The target is a bacterial polyketide cyclase/dehydrase/lipid transport protein.

Target sequence: MECYNSAVIKASAEKVFDTLKNFHDMSWSKNVVNQLDPVGDRKSDEVGAKRVLNGAFSETLKAMNPQEKSFSYSIDDGPGPLSKDNVDGYIGNVKVLPITEDNTSLVVWTCKWQRDKEGGVADFCNPIYHALLQDLKAHFST

Starting antibody Fv, with the heavy chain (HC) and light chain (LC) each numbered sequentially: VH: EVKLVESEGGLVQPGSSMKFSCTASGFTFKDYIMAWVRQVPGKGLEWVANIYFTSSNTDYLDSLKSRFIISRDNAKNILYLQMSSLKSEDTATYYCARFQPGIGLYYWGQGTTLTVSS VL: DIVMTQSQKFMSTSVGDRVSVTCKASQNVYEFLAWYQQKPGQSPKALIYSASSRASGVPDRFTGSGSGTDFTLTINNVQSEDLAYFCQQLHNGKITFGGGTKLEIK

Structure prediction before any mutation:
Amino acid sequence: MECYNSAVIKASAEKVFDTLKNFHDMSWSKNVVNQLDPVGDRKSDEVGAKRVLNGAFSETLKAMNPQEKSFSYSIDDGPGPLSKDNVDGYIGNVKVLPITEDNTSLVVWTCKWQRDKEGGVADFCNPIYHALLQDLKAHFST
Amino acid sequence: EVKLVESEGGLVQPGSSMKFSCTASGFTFKDYIMAWVRQVPGKGLEWVANIYFTSSNTDYLDSLKSRFIISRDNAKNILYLQMSSLKSEDTATYYCARFQPGIGLYYWGQGTTLTVSS
Amino acid sequence: DIVMTQSQKFMSTSVGDRVSVTCKASQNVYEFLAWYQQKPGQSPKALIYSASSRASGVPDRFTGSGSGTDFTLTINNVQSEDLAYFCQQLHNGKITFGGGTKLEIK
């Protein structure tokens, strides 16, 4: 069970990853994320950092790999199909790949889960990740 | 089945107030962002307001924010629109809708008509 | 505010035809664009989101295309019930709609 969404971003992989790895700052997502509340005492790039998006998506940073320009997070509870009563083991992963020809980036945003009791997680998540990538594209436009 | 049903419309005089409700069923209402959209006869669609999961997080069309209040009762699965100081240009069919940020208005109610006329 | 313009308010067509409904944004909205169908006496129905993705249950005779400022809804094999189409942008937290395009079926 998985989602795959990707986009080309007209900025270097370093700049794009620096924006995305800041777990407590999604101001680049003007159209999808209206509110972000940090939870707990962990720093933004520290494994175990927690955030609540739009008052409904509770997420925890699970891995940070700067060398590969990737990080992973769990959705611990969420609205609709992402409820903890419906989905188990939801992990999102962001990876930034350099496109060396023109110093741009491919951002790959994937998600996996182990159980989806009612069957709706992919249909719920795919449009959201597409919109997040459009926000990222808009953020890096000059 | 997602179902959104607006309360009965009406004919009111300019300067009056009115409140619409929208009863939701077929989904977990508290988990979704809701909107009001109106359709002016012969002209078109105009977004009125959004309300997020908590009642304190709202967005309004700038020209309406001084007169219109969106609210929700998550225990009763009801969305509200309180309209005050009504003007003839507020004459429209009002729809409640389920909103998904960055994507759009996937489910719409049947609509309810407000006429503001002397 | 971002103004959405559907320059053709009416289009004459016949059942079975292919038509293109256009929508122009006053500024870049990227792919934050949706299309809706409305039949007489009914509420709008979602057709396309994110410029080109079909909503659930929408037949593939409806195709959305474009990005930025210029968008097209292509309707293949026009049906007798195909009536009015609206575009909508949702960039920067404010929602605006096009004025609509009505098909006159002959």

Nothing here is measured experimentally; all structures and binding effects are computational predictions.

Round 1 makes LC F32H, and predicted affinity stays about the same. In CDR-L1, the phenylalanine rests against target N31, A131, Q134 and D135. Histidine keeps most of that packing and adds hydrogen bonds to target N31 and D135. A polar ring looks suited to this mostly polar patch, but brings no clear gain here. The starting design remains the reference, the best design so far and the base for each new mutation.

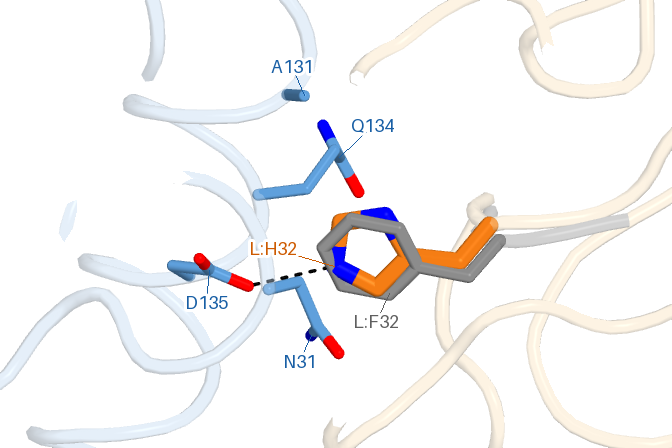
LC F32H beside target N31, A131, Q134 and D135, with the old side chain gray, the new one orange and target residues blue. Here and below, any dashes link polar atoms that lie close in one sampled model; only those that persist from model to model count as bonds in the text.

Round 2 tries LC Y30V, and the reference is predicted to be the far better binder. This CDR-L1 tyrosine lies against target A138, in a helix. With valine, the antibody cannot be placed reliably on the target, so there are no new contacts to interpret. The short side chain may fail to reach the helix. Tyrosine stays.

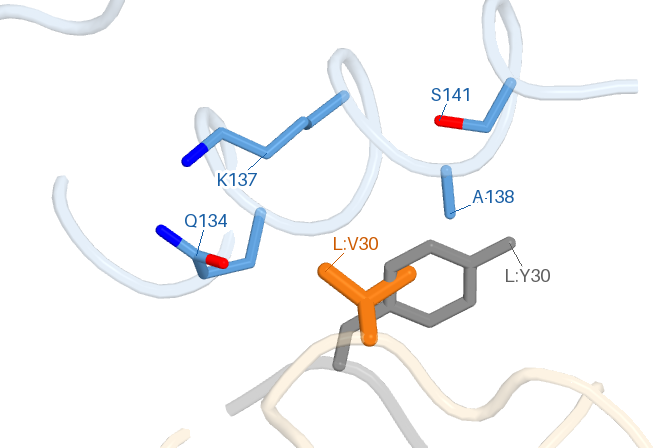
LC Y30V with target Q134, K137, A138 and S141.

In round 3, the computed verdict on LC G93L is greatly reduced binding. The glycine, in CDR-L3, hydrogen-bonds through its backbone to target N31, while the leucine variant has no dependable bound model. Glycine allows backbone shapes that other residues resist, so replacing it may distort the loop. The mutation is dropped.

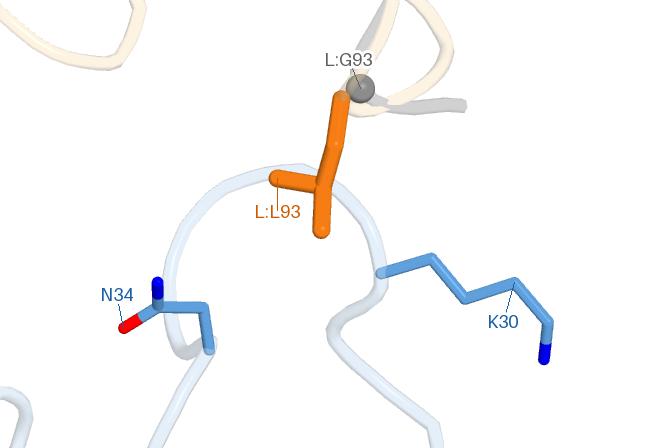
LC G93L with target K30 and N34.

Round 4 introduces LC L90S, which is expected to bind more strongly than the reference. Leucine and serine alike only graze target N31 from this CDR-L3 position. The differences appear in CDR-H3, where HC Q100 gains a hydrogen bond to the backbone of target F124 and HC P101 settles against target V32. The effect therefore seems indirect, perhaps a shift in how the neighboring loops sit together. This variant becomes the reference.

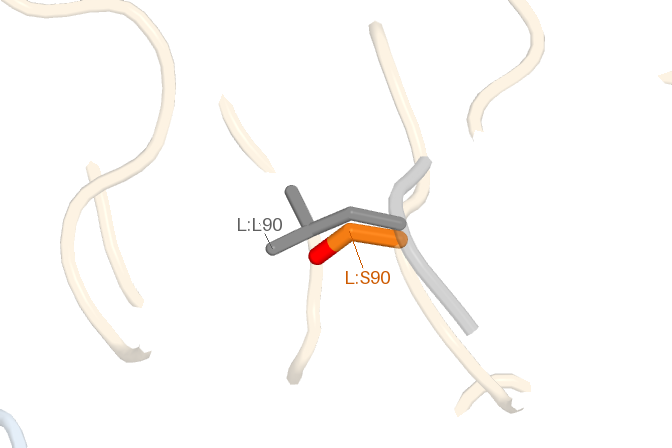
LC L90S, with no target residue near enough to be drawn.

Round 5 applies LC F32H to the new reference, and the predicted effect on affinity is beneficial. As before, histidine hydrogen-bonds to target N31 and D135, which phenylalanine could only lean on, and stays in contact with target A131 and Q134. This time LC S50 also meets target H130. The background differs from round 1 only by LC L90S, suggesting that this change lets the histidine pay off. A neutral mutation can be worth revisiting once its surroundings change. Both mutations are carried forward.

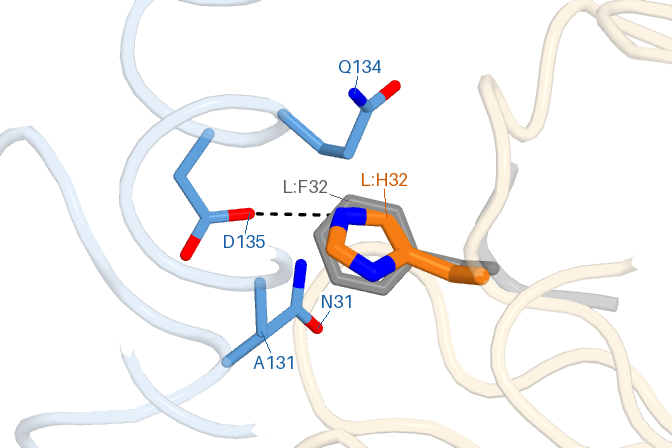
LC F32H among target N31, A131, Q134 and D135.

With HC F53L in round 6, predicted affinity goes down. The CDR-H2 phenylalanine spans target N54, A56 and P79, whereas leucine reaches only A56. Other contacts go too: HC D31 no longer packs against target G80, HC Y52 leaves target N54, and HC D59 loses its hydrogen bond to target N34. The broad ring probably helps seat this whole side of the interface, and the reference keeps it.

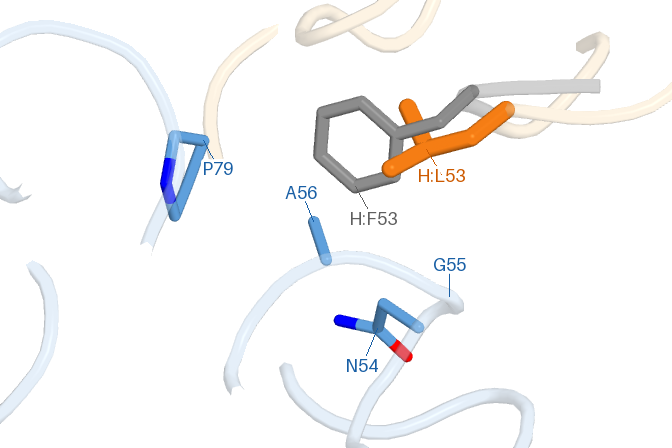
HC F53L with target N54, G55, A56 and P79.

Round 7 tests LC Y30K, which is predicted to leave the reference much the better binder. The tyrosine now lies along target Q134, K137 and A138, and the lysine variant yields no trustworthy placement. A positive charge near target K137 could be unfavorable, but uncharged valine also fared badly, so losing the tyrosine is the simpler explanation. The reference is unchanged.

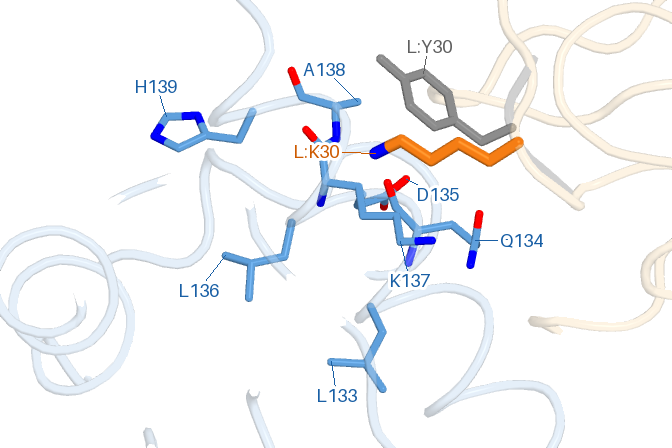
LC Y30K laid onto the earlier design's pose, near target Q134, K137 and A138.

Round 8 combines HC G102P with LC S90A, and the computed verdict is sharply reduced binding. In the reference, the CDR-H3 glycine only brushes target P127 and A131, and the serine is at the edge of contact with target N31. The variant's binding geometry is uncertain. Proline might force an unsuitable bend in the loop, or the serine hydroxyl might matter, and this pairing cannot separate the two. Neither mutation is kept.

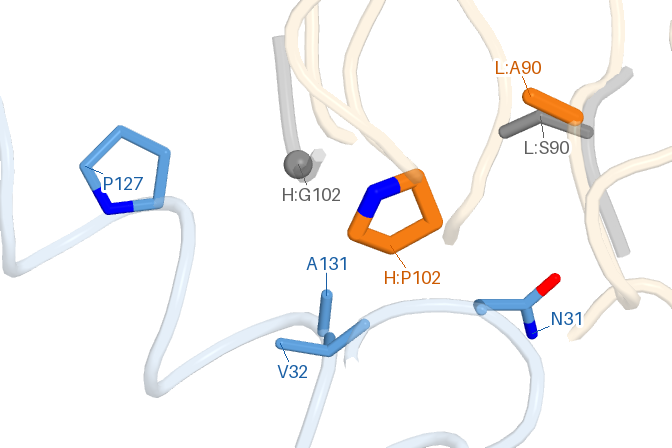
HC G102P and LC S90A laid onto the earlier design's pose, with target N31, V32, P127 and A131.

Round 9 pairs HC P101I with HC L105F, both in CDR-H3, and the variant is expected to bind more tightly than the reference. Isoleucine retains proline's contact with target V32 and also reaches target I128, a natural match of hydrophobic side chains. HC position 105 makes no consistent target contact as either leucine or phenylalanine. The added packing is a plausible cause, although an indirect contribution from HC F105 remains possible. Both mutations enter the reference.

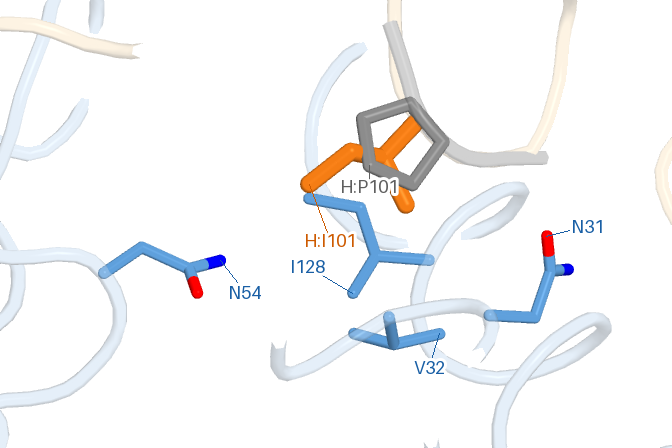
HC P101I with target N31, V32, N54 and I128.

Round 10 makes LC H32D and LC G93Y, and the predicted effect is strongly detrimental. Aspartate loses histidine's hydrogen bonds to target N31 and D135, packs only against target Q134, and puts a negative charge close to the negative target D135. LC Y93 and LC H91 gain backbone hydrogen bonds to target N31, which the glycine had come to touch only lightly. Repulsion is a likely contributor, but replacing LC G93 was costly in round 3, so either mutation could be responsible. Both are discarded.

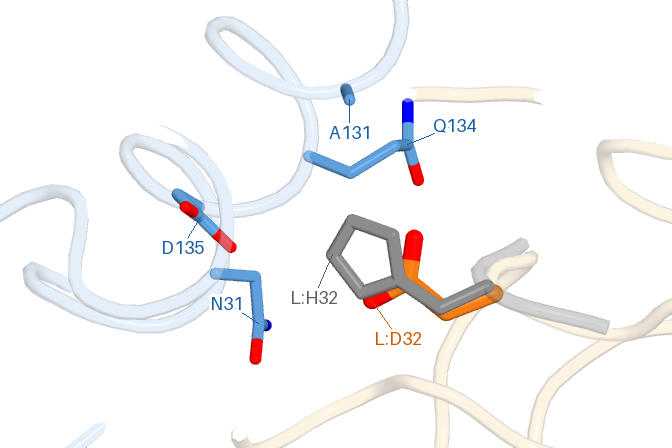
LC H32D with target N31, A131, Q134 and D135.

For LC Y30H with LC S50T in round 11, predicted affinity falls steeply. Histidine keeps tyrosine's contact with target A138 but gives up target Q134 and K137. Threonine, in CDR-L2, touches target H130 just as serine does. Nearby, LC E31 loses its packing against target H130 and its backbone hydrogen bond to target Q134, and LC H32 no longer packs against target N31. The losses suggest that the smaller ring supports CDR-L1 poorly, though threonine may share the blame. The reference stands.

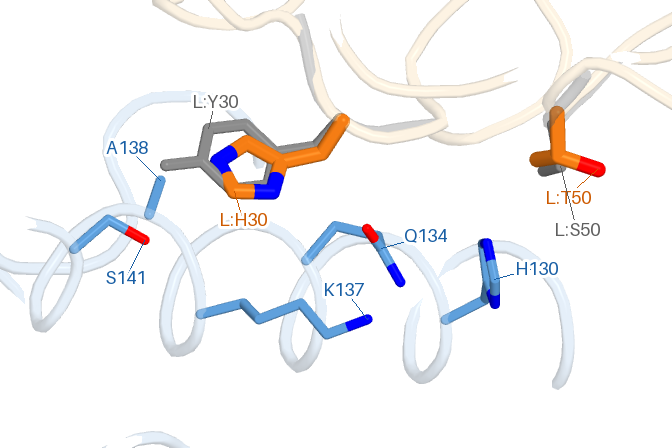
LC Y30H and LC S50T with target H130, Q134, K137, A138 and S141.

Round 12 brings together HC D31M, HC G102P and LC Y30R, and the reference is predicted to outperform this variant by a wide margin. The CDR-H1 aspartate sits against target P79 and G80 and hydrogen-bonds to the latter's backbone. The variant replaces it along with the flexible glycine near target P127 and the tyrosine along the target helix, and no reliable complex emerges. Earlier rounds cast suspicion on losing LC Y30, but no single cause is isolated. None of the mutations is retained.

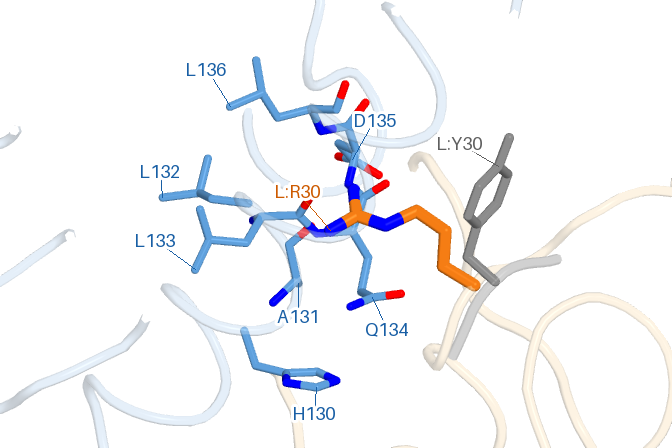
LC Y30R laid onto the earlier design's pose, beside target H130 through L136.

Round 13 tries HC I101T, which is expected to bind about as well as the reference. Threonine contacts target V32 and I128, as isoleucine does. Both branch close to the backbone, and threonine's methyl group may preserve enough packing despite the adjacent hydroxyl. With no clear gain, isoleucine stays.

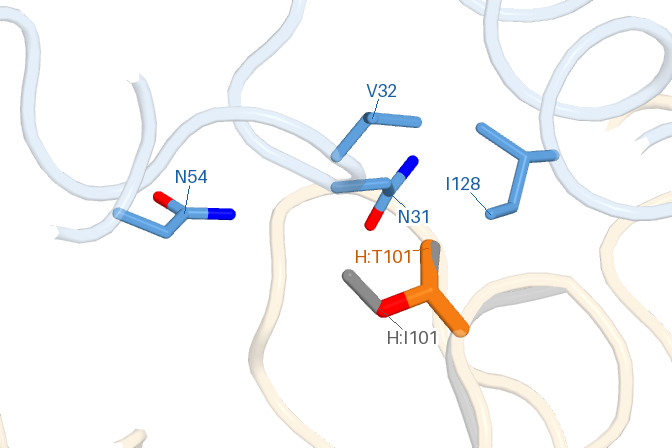
HC I101T with target N31, V32, N54 and I128.

Round 14 makes LC S50Y, and the modelled effect on affinity is severely detrimental. Tyrosine keeps serine's contact with target H130, adds packing against target P127, and hydrogen-bonds to the backbone of target P127 and A131. However, LC Y30 loses target Q134, while LC E31 loses its packing against target H130 and its backbone hydrogen bond to target Q134. The bulky ring appears to win its own contacts by displacing CDR-L1, which shows why a mutation must be judged across the whole interface. Serine is kept.

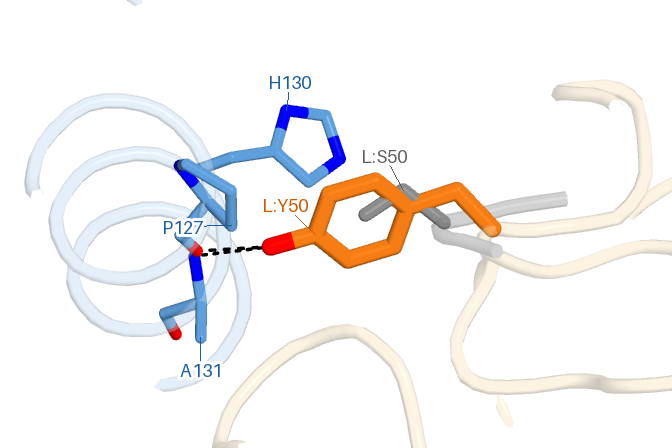
LC S50Y with target P127, H130 and A131.

Round 15 combines HC I101L, HC Y106E and LC S90T, and the computed verdict is improved binding. Leucine holds on to target V32 and I128 and extends to target F57, while HC N57 gains packing against target Q35. HC position 106, in CDR-H3, has no persistent target contact before or after, and LC T90 skims target N31 as the serine did. Fuller coverage of the hydrophobic patch is an appealing explanation, but the credit belongs to the mutations as a set. All are carried forward.

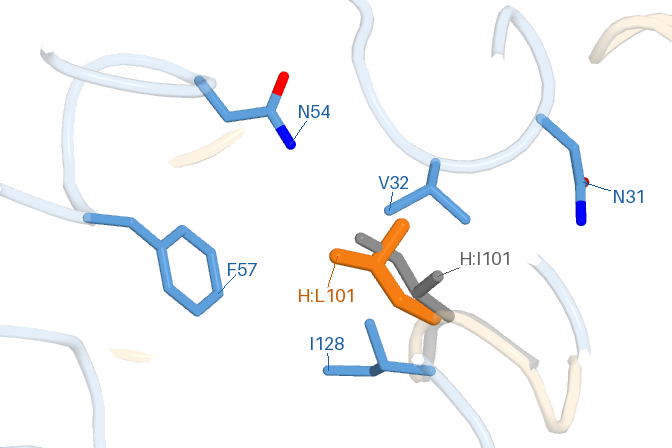
HC I101L with target N31, V32, N54, F57 and I128.

This variant is the best design overall. It differs from the start by HC P101L, L105F and Y106E, and by LC F32H and L90T. It is predicted to bind far better than the starting antibody, and its interface is modelled with confidence.

Final sequence: VH: EVKLVESEGGLVQPGSSMKFSCTASGFTFKDYIMAWVRQVPGKGLEWVANIYFTSSNTDYLDSLKSRFIISRDNAKNILYLQMSSLKSEDTATYYCARFQLGIGFEYWGQGTTLTVSS VL: DIVMTQSQKFMSTSVGDRVSVTCKASQNVYEHLAWYQQKPGQSPKALIYSASSRASGVPDRFTGSGSGTDFTLTINNVQSEDLAYFCQQTHNGKITFGGGTKLEIK

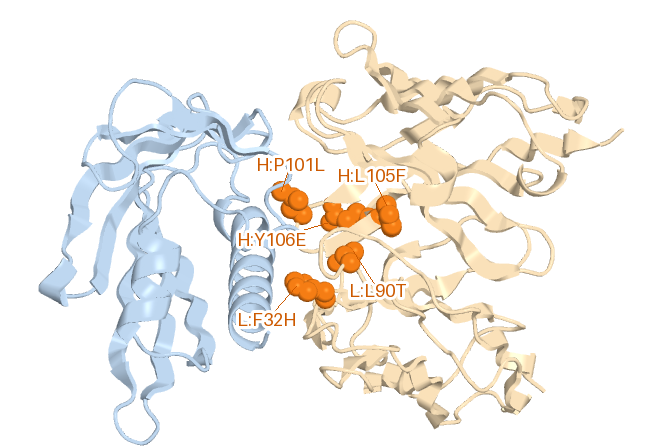
The whole final complex, with the target pale blue, the binder pale orange and side chains that differ from the start as orange spheres.

The predictions favor a binder that lays CDR-L1 closely along the target helix from H130 to A138. That calls for tyrosine at LC 30, glutamate at LC 31 bonding to target H130, and a hydrogen-bonding ring, histidine, at LC 32 facing target N31 and D135. The histidine's advantage appears only after LC L90 is replaced, and the improved designs carry a small hydroxyl side chain there. Serine suits LC 50, while LC Y49 and HC I103 cover target P127.

On the heavy chain, the predictions favor phenylalanine at HC 53 across target N54, A56, F57 and P79, flanked by HC D31, Y52 and N57. HC 101 should reach the hydrophobic patch of target V32, F57 and I128. Leucine covers it most fully, though it was tested only alongside other mutations, and threonine does about as well as isoleucine.

The predictions argue against replacing LC Y30, shrinking HC F53, or adding bulk at LC 50 or LC 93. A negative charge at LC 32 and proline at HC 102 also look unfavorable, although that evidence comes only from combined mutations.